Biochemist: The target is ribonuclease H from Alphaproteobacteria: MEEYVIYTDGACLGNPGPGGWAAVIIQRGTNEKIISGREADSTNNKMELLAVIKALESFEQKGKRVTVYTDSTYVYKGITAWIESWMKNKWRNSSGGAVKNKEMWVRLHGIAAAHTVRWLWVKAHNGDHYNEIVDRVARKEAASFTNCEPE

The starting design is a 74-residue minibinder: SKKELKKELKELLVELERLEDELQEIQMEYFKKQDDPDGGDGPPDPELEKKFYETFDQIRRVMFEIMALKKELQ

Predicted structure:
Amino acid sequence: MEEYVIYTDGACLGNPGPGGWAAVIIQRGTNEKIISGREADSTNNKMELLAVIKALESFEQKGKRVTVYTDSTYVYKGITAWIESWMKNKWRNSSGGAVKNKEMWVRLHGIAAAHTVRWLWVKAHNGDHYNEIVDRVARKEAASFTNCEPE
Amino acid sequence: SKKELKKELKELLVELERLEDELQEIQMEYFKKQDDPDGGDGPPDPELEKKFYETFDQIRRVMFEIMALKKELQ
């Protein structure tokens, strides 16, 4: 079984505002690649989710063994704990309101099920090499909407 | 030799997987407060937080060594 490690991060300038996401995808012992993107009107939580979704969707084949590192407690708790309750409760939160980002959660749950995924949380800005890379790339993607290149 | 470096890399990848399994167990315990209506991180359990930090610190050291070996194997 092929083994991969993914680091993800999302950033948003304002909440809502211009957003960026990034992922580093590492095939253990061999190759690394970086993917990233941006969204003009987003939120931090949407970008954190999108980073993981895009990374897992980037595999051409199913059945990968993947370890995903995120610094988002929203993503981590959502996929490891909250999603079971949400599905049982017809996607309503504990306050009775609609769960935000339901469509993205359904998309994440579906693509994660096509693989064997281990979810790990990392503390943001704690010196982790790959977490710092994805943080920097995601912020640069978000900042690209501000057009900060004076002459 | 490159053969010896590749053997060392393989051993480090095995150790990394072991540490990541251990971290997953620690984090599942650390974050298991999911019945709070507001959804919280929960208060840190000092013993679990210490285990988390120590295990993650070892993961970082192993990852750093793996990166150095990959660079040397280029």

What is the site like?

Structural biologist: It spans the target's strand from Arg118 to Val122, neighboring Tyr69, loops bearing Arg28 and Asp128, and helices bearing Tyr76, Lys77 and Tyr130. All structures and binding changes here are computed predictions, not observations.

Biochemist: Do Glu17 to Asp and Glu20 to Gln, in the binder's first helix, make it a better predicted binder?

Structural biologist: Yes, far better. The start has no reliable placement. Now Asp17 forms a salt bridge with target Arg118, while Gln20 hydrogen-bonds to target Glu2 and Tyr69 and rests against Leu120. Shedding a negative charge near Glu2 may help, though the substitutions arrive together. This becomes the running best, the base for the next round.

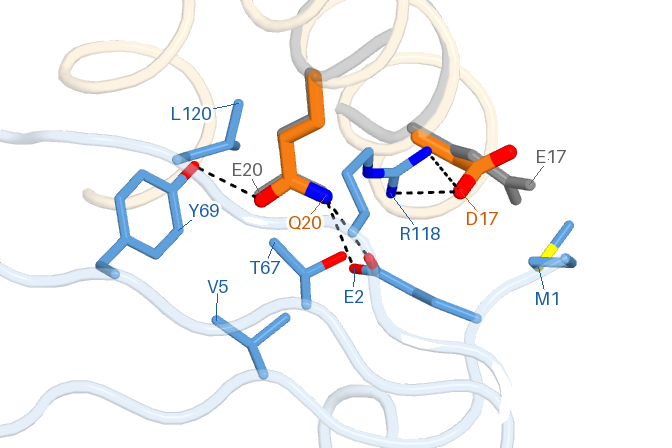
Glu17 to Asp and Glu20 to Gln near target Glu2, Tyr69 and Arg118, with old side chains gray, new ones orange and target residues blue. Each close-up shows one of several predicted models, with close polar atoms joined by dashes; the text follows the consensus of the predictions, so the two can differ.

Biochemist: With Leu13 to Gln, Gln27 to Trp, Asp35 to Tyr and Tyr53 to Trp, is it predicted to become less sticky?

Structural biologist: Yes, much less. Leu13 previously touches target Arg28, Gln27 the target's Trp121, and Tyr53 its Lys123. The variant has no dependable pose, and this round cannot apportion blame.

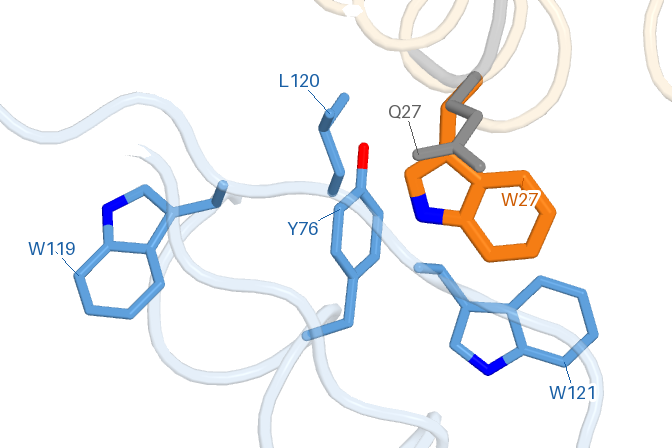
Gln27 to Trp, overlaid on the earlier pose, beside target Leu120 and Trp121.

Biochemist: With Lys10 to Glu, would you expect a stronger or weaker binder?

Structural biologist: Stronger, in the model. Lys10, on the first helix, has no lasting target contact, whereas glutamate forms a salt bridge with target Arg28. Opposite charges plausibly explain the gain, and we keep it.

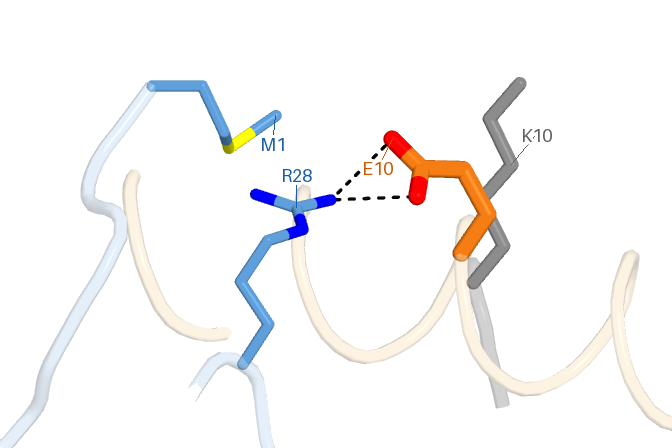
Lys10 to Glu near target Arg28.

Biochemist: Say whether Phe31 to Leu raises predicted binding.

Structural biologist: It doesn't; it lowers it sharply. The first helix's Phe31 lies against target Thr73, Tyr76, Lys77 and Trp121. Leucine only grazes Tyr76 and Lys77, and binder Asp35 loses its salt bridge to Lys77. This patch seems to need a broad ring.

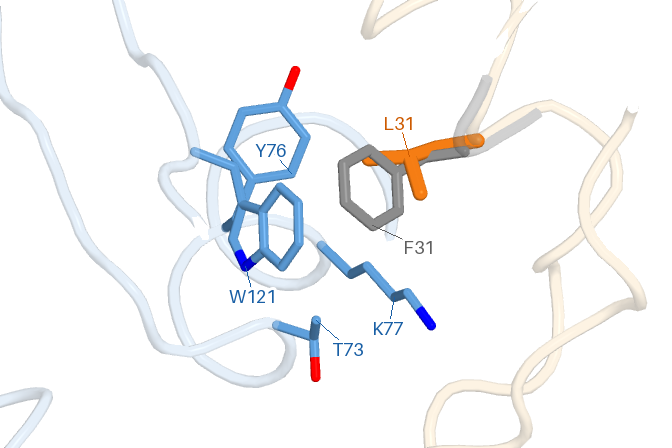
Phe31 to Leu among target Tyr76, Lys77 and Trp121.

Biochemist: Is the variant with Asp21 to Phe and Phe31 to Thr expected to bind less well than the running best?

Structural biologist: Yes, far less well, with no settled pose. It gives up both Asp21's salt bridge to target Arg118 and the ring at 31; either could matter.

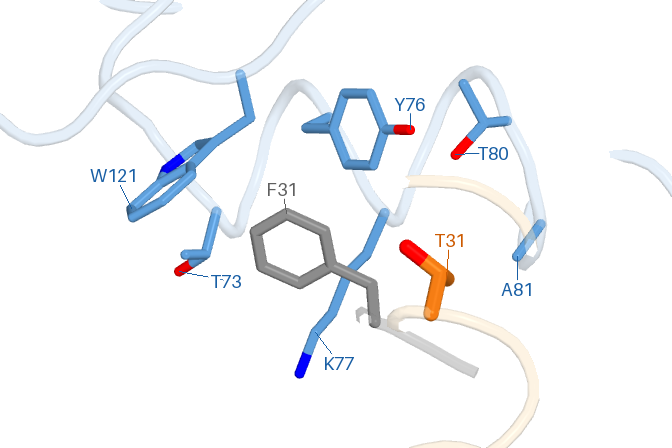
Phe31 to Thr beside target Tyr76 and Trp121.

Biochemist: Tell me whether Leu13 to Met gains or loses predicted affinity.

Structural biologist: It loses affinity. Both side chains lean on target Arg28, but binder Asp35 and Lys70 lose polar contacts elsewhere. Local contacts offer no clear explanation.

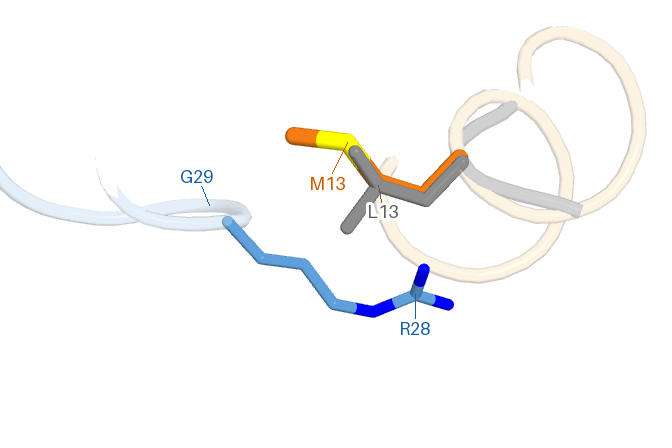
Leu13 to Met near target Arg28 and Gly29.

Biochemist: Does Gln24 to Asn improve the binder in the model?

Structural biologist: No, it makes it worse. The shorter amide still meets target Arg118 and Leu120, while binder Lys70 loses its hydrogen bond to target Thr30's backbone. The cause is unclear.

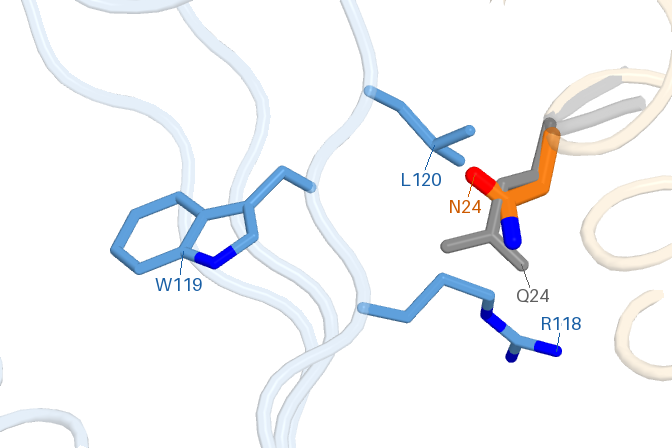
Gln24 to Asn beside target Arg118 and Leu120.

Biochemist: With Glu10 to Lys, Phe31 to Tyr, Met67 to Ala and Lys70 to Gln, does predicted stickiness fall?

Structural biologist: Yes, greatly, and the placement becomes uncertain. Glu10's pairing with target Arg28 goes, as do Met67's packing against target His129 and Tyr130 and Lys70's salt bridge to target Glu32. Tyrosine at 31 cannot be judged separately.

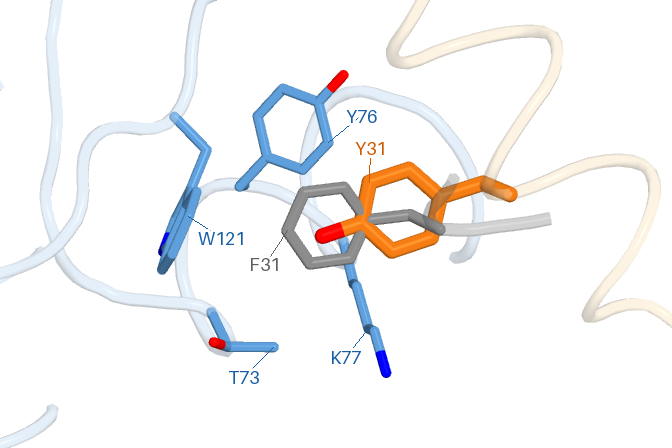
Phe31 to Tyr among target Thr73, Tyr76, Lys77 and Trp121.

Biochemist: Would Asp21 to Tyr with Ile59 to Phe give a stronger or weaker predicted binder?

Structural biologist: Much weaker, with no convincing pose. Asp21's bridge to target Arg118 is removed again, and Ile59, a second-helix residue just brushing target Tyr69, grows bulkier. Lost charge or crowding could be responsible.

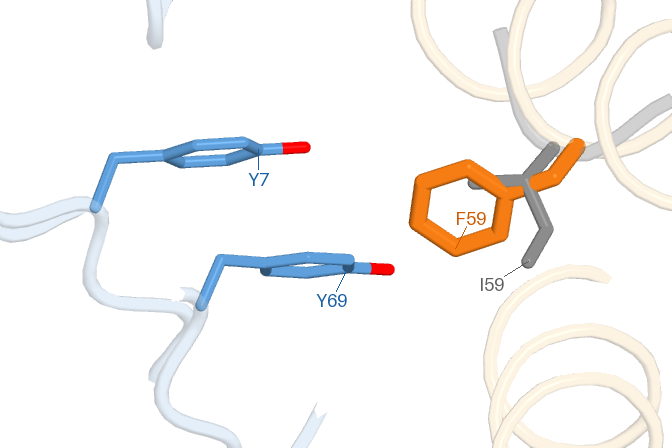
Ile59 to Phe, overlaid on the earlier pose, near target Tyr7 and Tyr69.

Biochemist: Say whether Asp17 to Tyr with Arg60 to Ser raises computed binding.

Structural biologist: It doesn't; it lowers it considerably. Tyr17 rests on target Glu2, forfeiting the Arg118 salt bridge. On the second helix, Ser60 hydrogen-bonds to target Asp128, replacing arginine's bond to the Asn126 backbone. I suspect the lost bridge, but neither substitution is isolated.

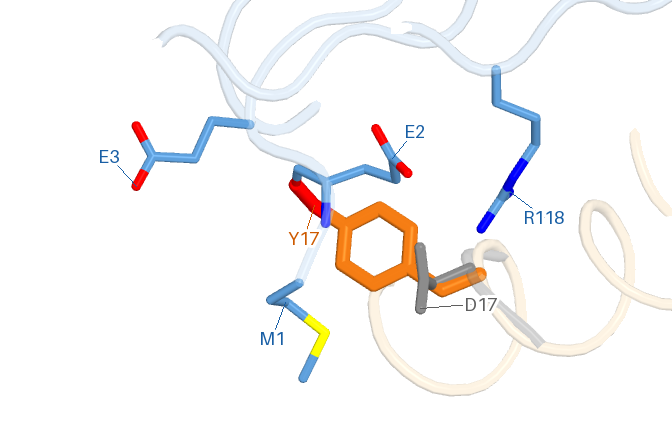
Asp17 to Tyr near target Glu2 and Arg118.

Biochemist: Is the Lys70 to Leu variant predicted to bind less well than the running best?

Structural biologist: Yes, far less well. Late in the second helix, lysine hydrogen-bonds to target Thr30's backbone and pairs with Glu32. Leucine can do neither and merely touches target Gly29, suggesting this loop wants a long, charged partner.

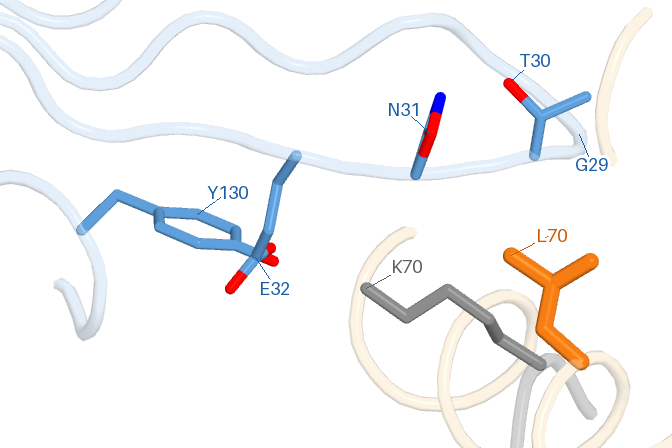
Lys70 to Leu beside target Gly29, Thr30 and Glu32.

Biochemist: Do Glu10 to Met and Asp17 to Pro together gain or lose modelled affinity?

Structural biologist: They lose a great deal. Their salt bridges to target Arg28 and Arg118 both vanish, and the replacements make little contact. Proline, lacking a backbone NH, may also disturb the helix.

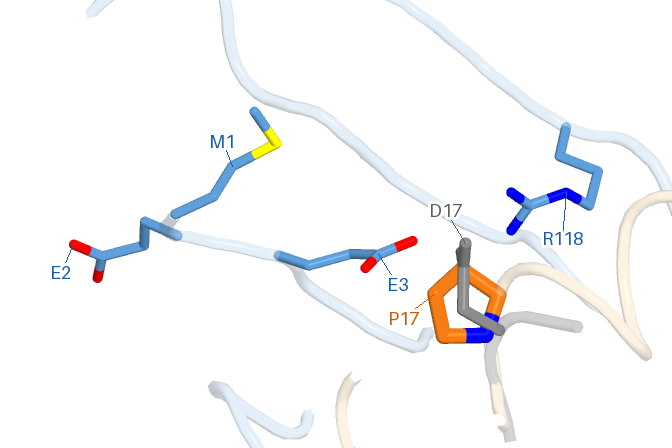
Asp17 to Pro near target Glu3 and Arg118.

Biochemist: Does Gln27 to Trp alone make a better predicted binder?

Structural biologist: No, a far worse one, lacking a trustworthy pose. Gln27 lies against target Leu120 and Trp121 and hydrogen-bonds to the latter's backbone. A bulky indole probably cannot reproduce that fit. This substitution could by itself account for the second round's loss.

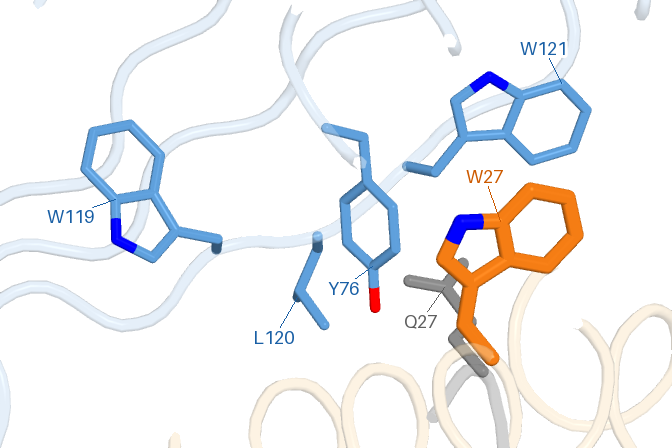
Gln27 to Trp, overlaid on the earlier pose, near target Tyr76, Leu120 and Trp121.

Biochemist: With Gln20 to Glu, is the binder expected to be less sticky?

Structural biologist: Yes, much less, despite new salt bridges to target Arg28 and Arg118. The hydrogen bond to target Glu2 goes, and binder Glu10 loses its own bridge to Arg28. Glutamate may repel Glu2 and compete with Glu10. This reversal supports a role for Gln20 in the first round's gain.

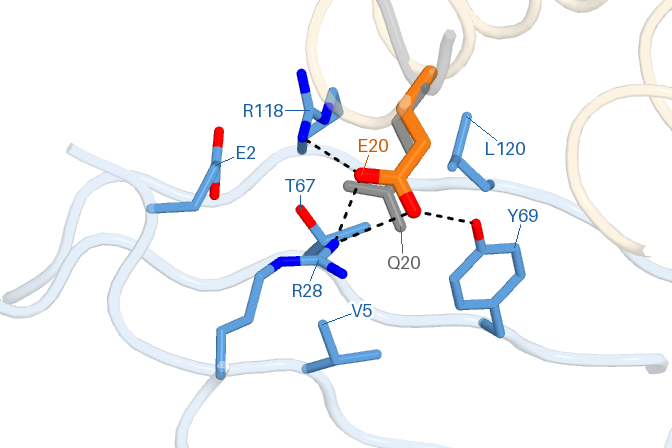
Gln20 to Glu among target Glu2, Arg28, Tyr69 and Arg118.

Biochemist: Would Lys2 to Arg, Glu4 to Ala, Val14 to Asn and Phe56 to Gln give stronger or weaker predicted binding?

Structural biologist: Stronger, and all four carry forward. Positions 2 and 4 make no persistent target contact either way. Position 14 trades packing on target Met1 for a hydrogen bond to Arg28. On the second helix, position 56 trades packing on target Val122 and Asp128 for a hydrogen bond to Trp121's backbone. Those bonds may help, but neither is tested alone.

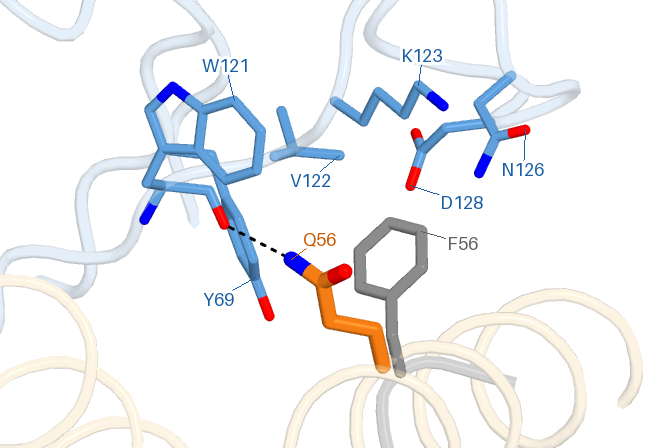
Phe56 to Gln near target Trp121, Val122 and Asp128.

Biochemist: Say whether Asp57 to Ala with Arg60 to Ile raises predicted binding.

Structural biologist: It doesn't; it lowers it. Position 57 stays out of steady contact. Ile60 still touches target Asp128 but cannot complement its charge, and binder Gln56 loses its new hydrogen bond. Either effect might contribute.

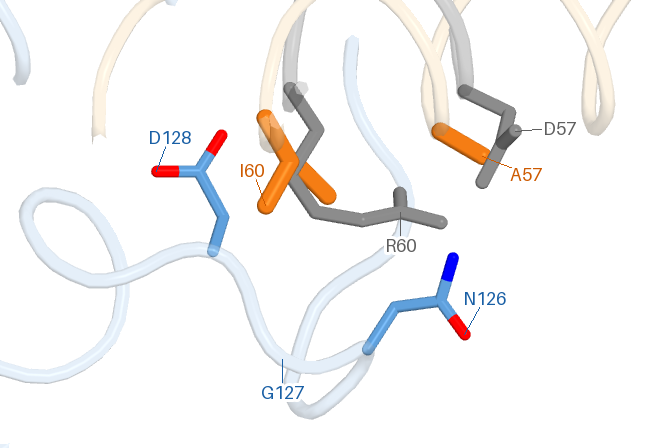
Arg60 to Ile and Asp57 to Ala near target Asn126 and Asp128.

Biochemist: With Glu10 to Asn and Leu13 to Pro, does it bind less well than the running best in the model?

Structural biologist: Yes, less well. Glu10 by now only skims target Arg28, and asparagine makes no stable contact. Pro13 still touches Arg28, but Leu13's backbone hydrogen bond to it disappears, perhaps through helix distortion.

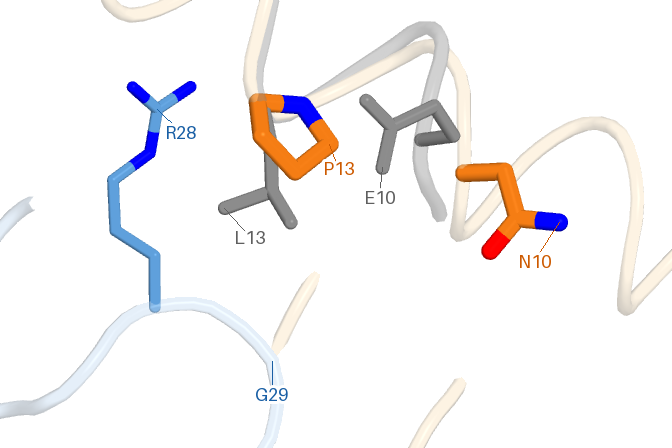
Leu13 to Pro and Glu10 to Asn near target Arg28.

Biochemist: Tell me whether Leu69 to Val gains or loses predicted affinity.

Structural biologist: Neither; it is about unchanged. Neither side chain at this second-helix position consistently reaches the target, and contacts elsewhere shift in both directions. Leucine stays.

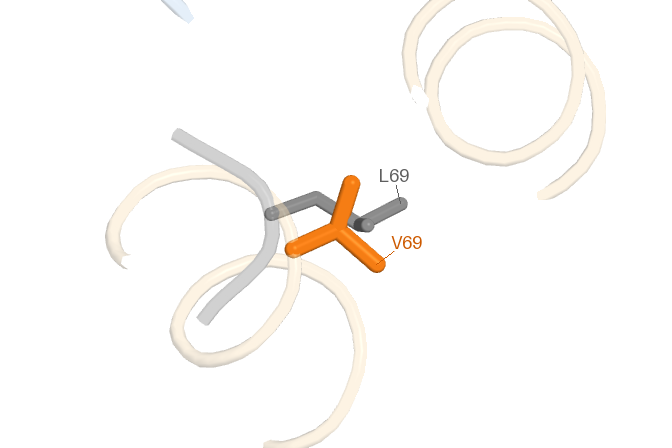
Leu69 to Val, with no target residue near enough to draw.

Biochemist: Which design is best overall?

Structural biologist: The one from round fifteen, predicted to bind far better than the start, with a confidently modelled interface: SRKALKKELEELLNELDRLQDELQEIQMEYFKKQDDPDGGDGPPDPELEKKFYETQDQIRRVMFEIMALKKELQ

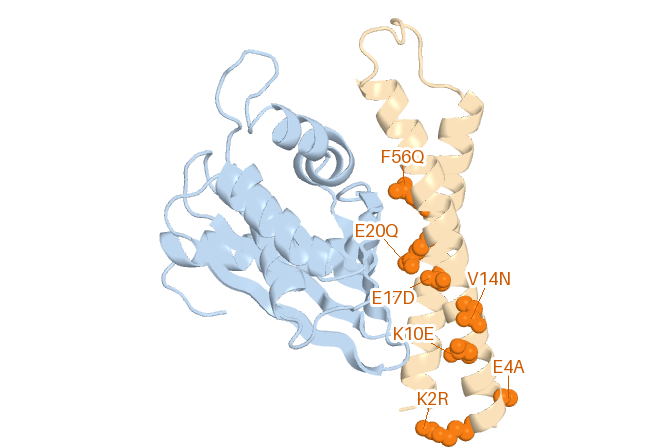
The final complex, target pale blue and binder pale orange, with side chains that differ from the start as orange spheres.

Biochemist: So what does this target want?

Structural biologist: On the binder's first helix, the predictions favor aspartates at 17 and 21 facing target Arg118, with neutral Gln20 between them. They favor Gln27 at the target's Trp121 backbone and Phe31 against its Tyr76, Lys77 and Trp121. Glu10, Leu13 and Asn14 suit the region around target Arg28, and position 24 prefers glutamine to asparagine.

On the second helix, they favor Lys70 at the target's Thr30 loop. Gln56 at target Trp121, Arg60 by Asp128 and Met67 against Tyr130 also belong to the interface, though their evidence comes from combined substitutions.

The predictions argue against a negative charge at 20, tryptophan at 27, a smaller side chain at 31, leucine at 70 and, more tentatively, prolines in the first helix.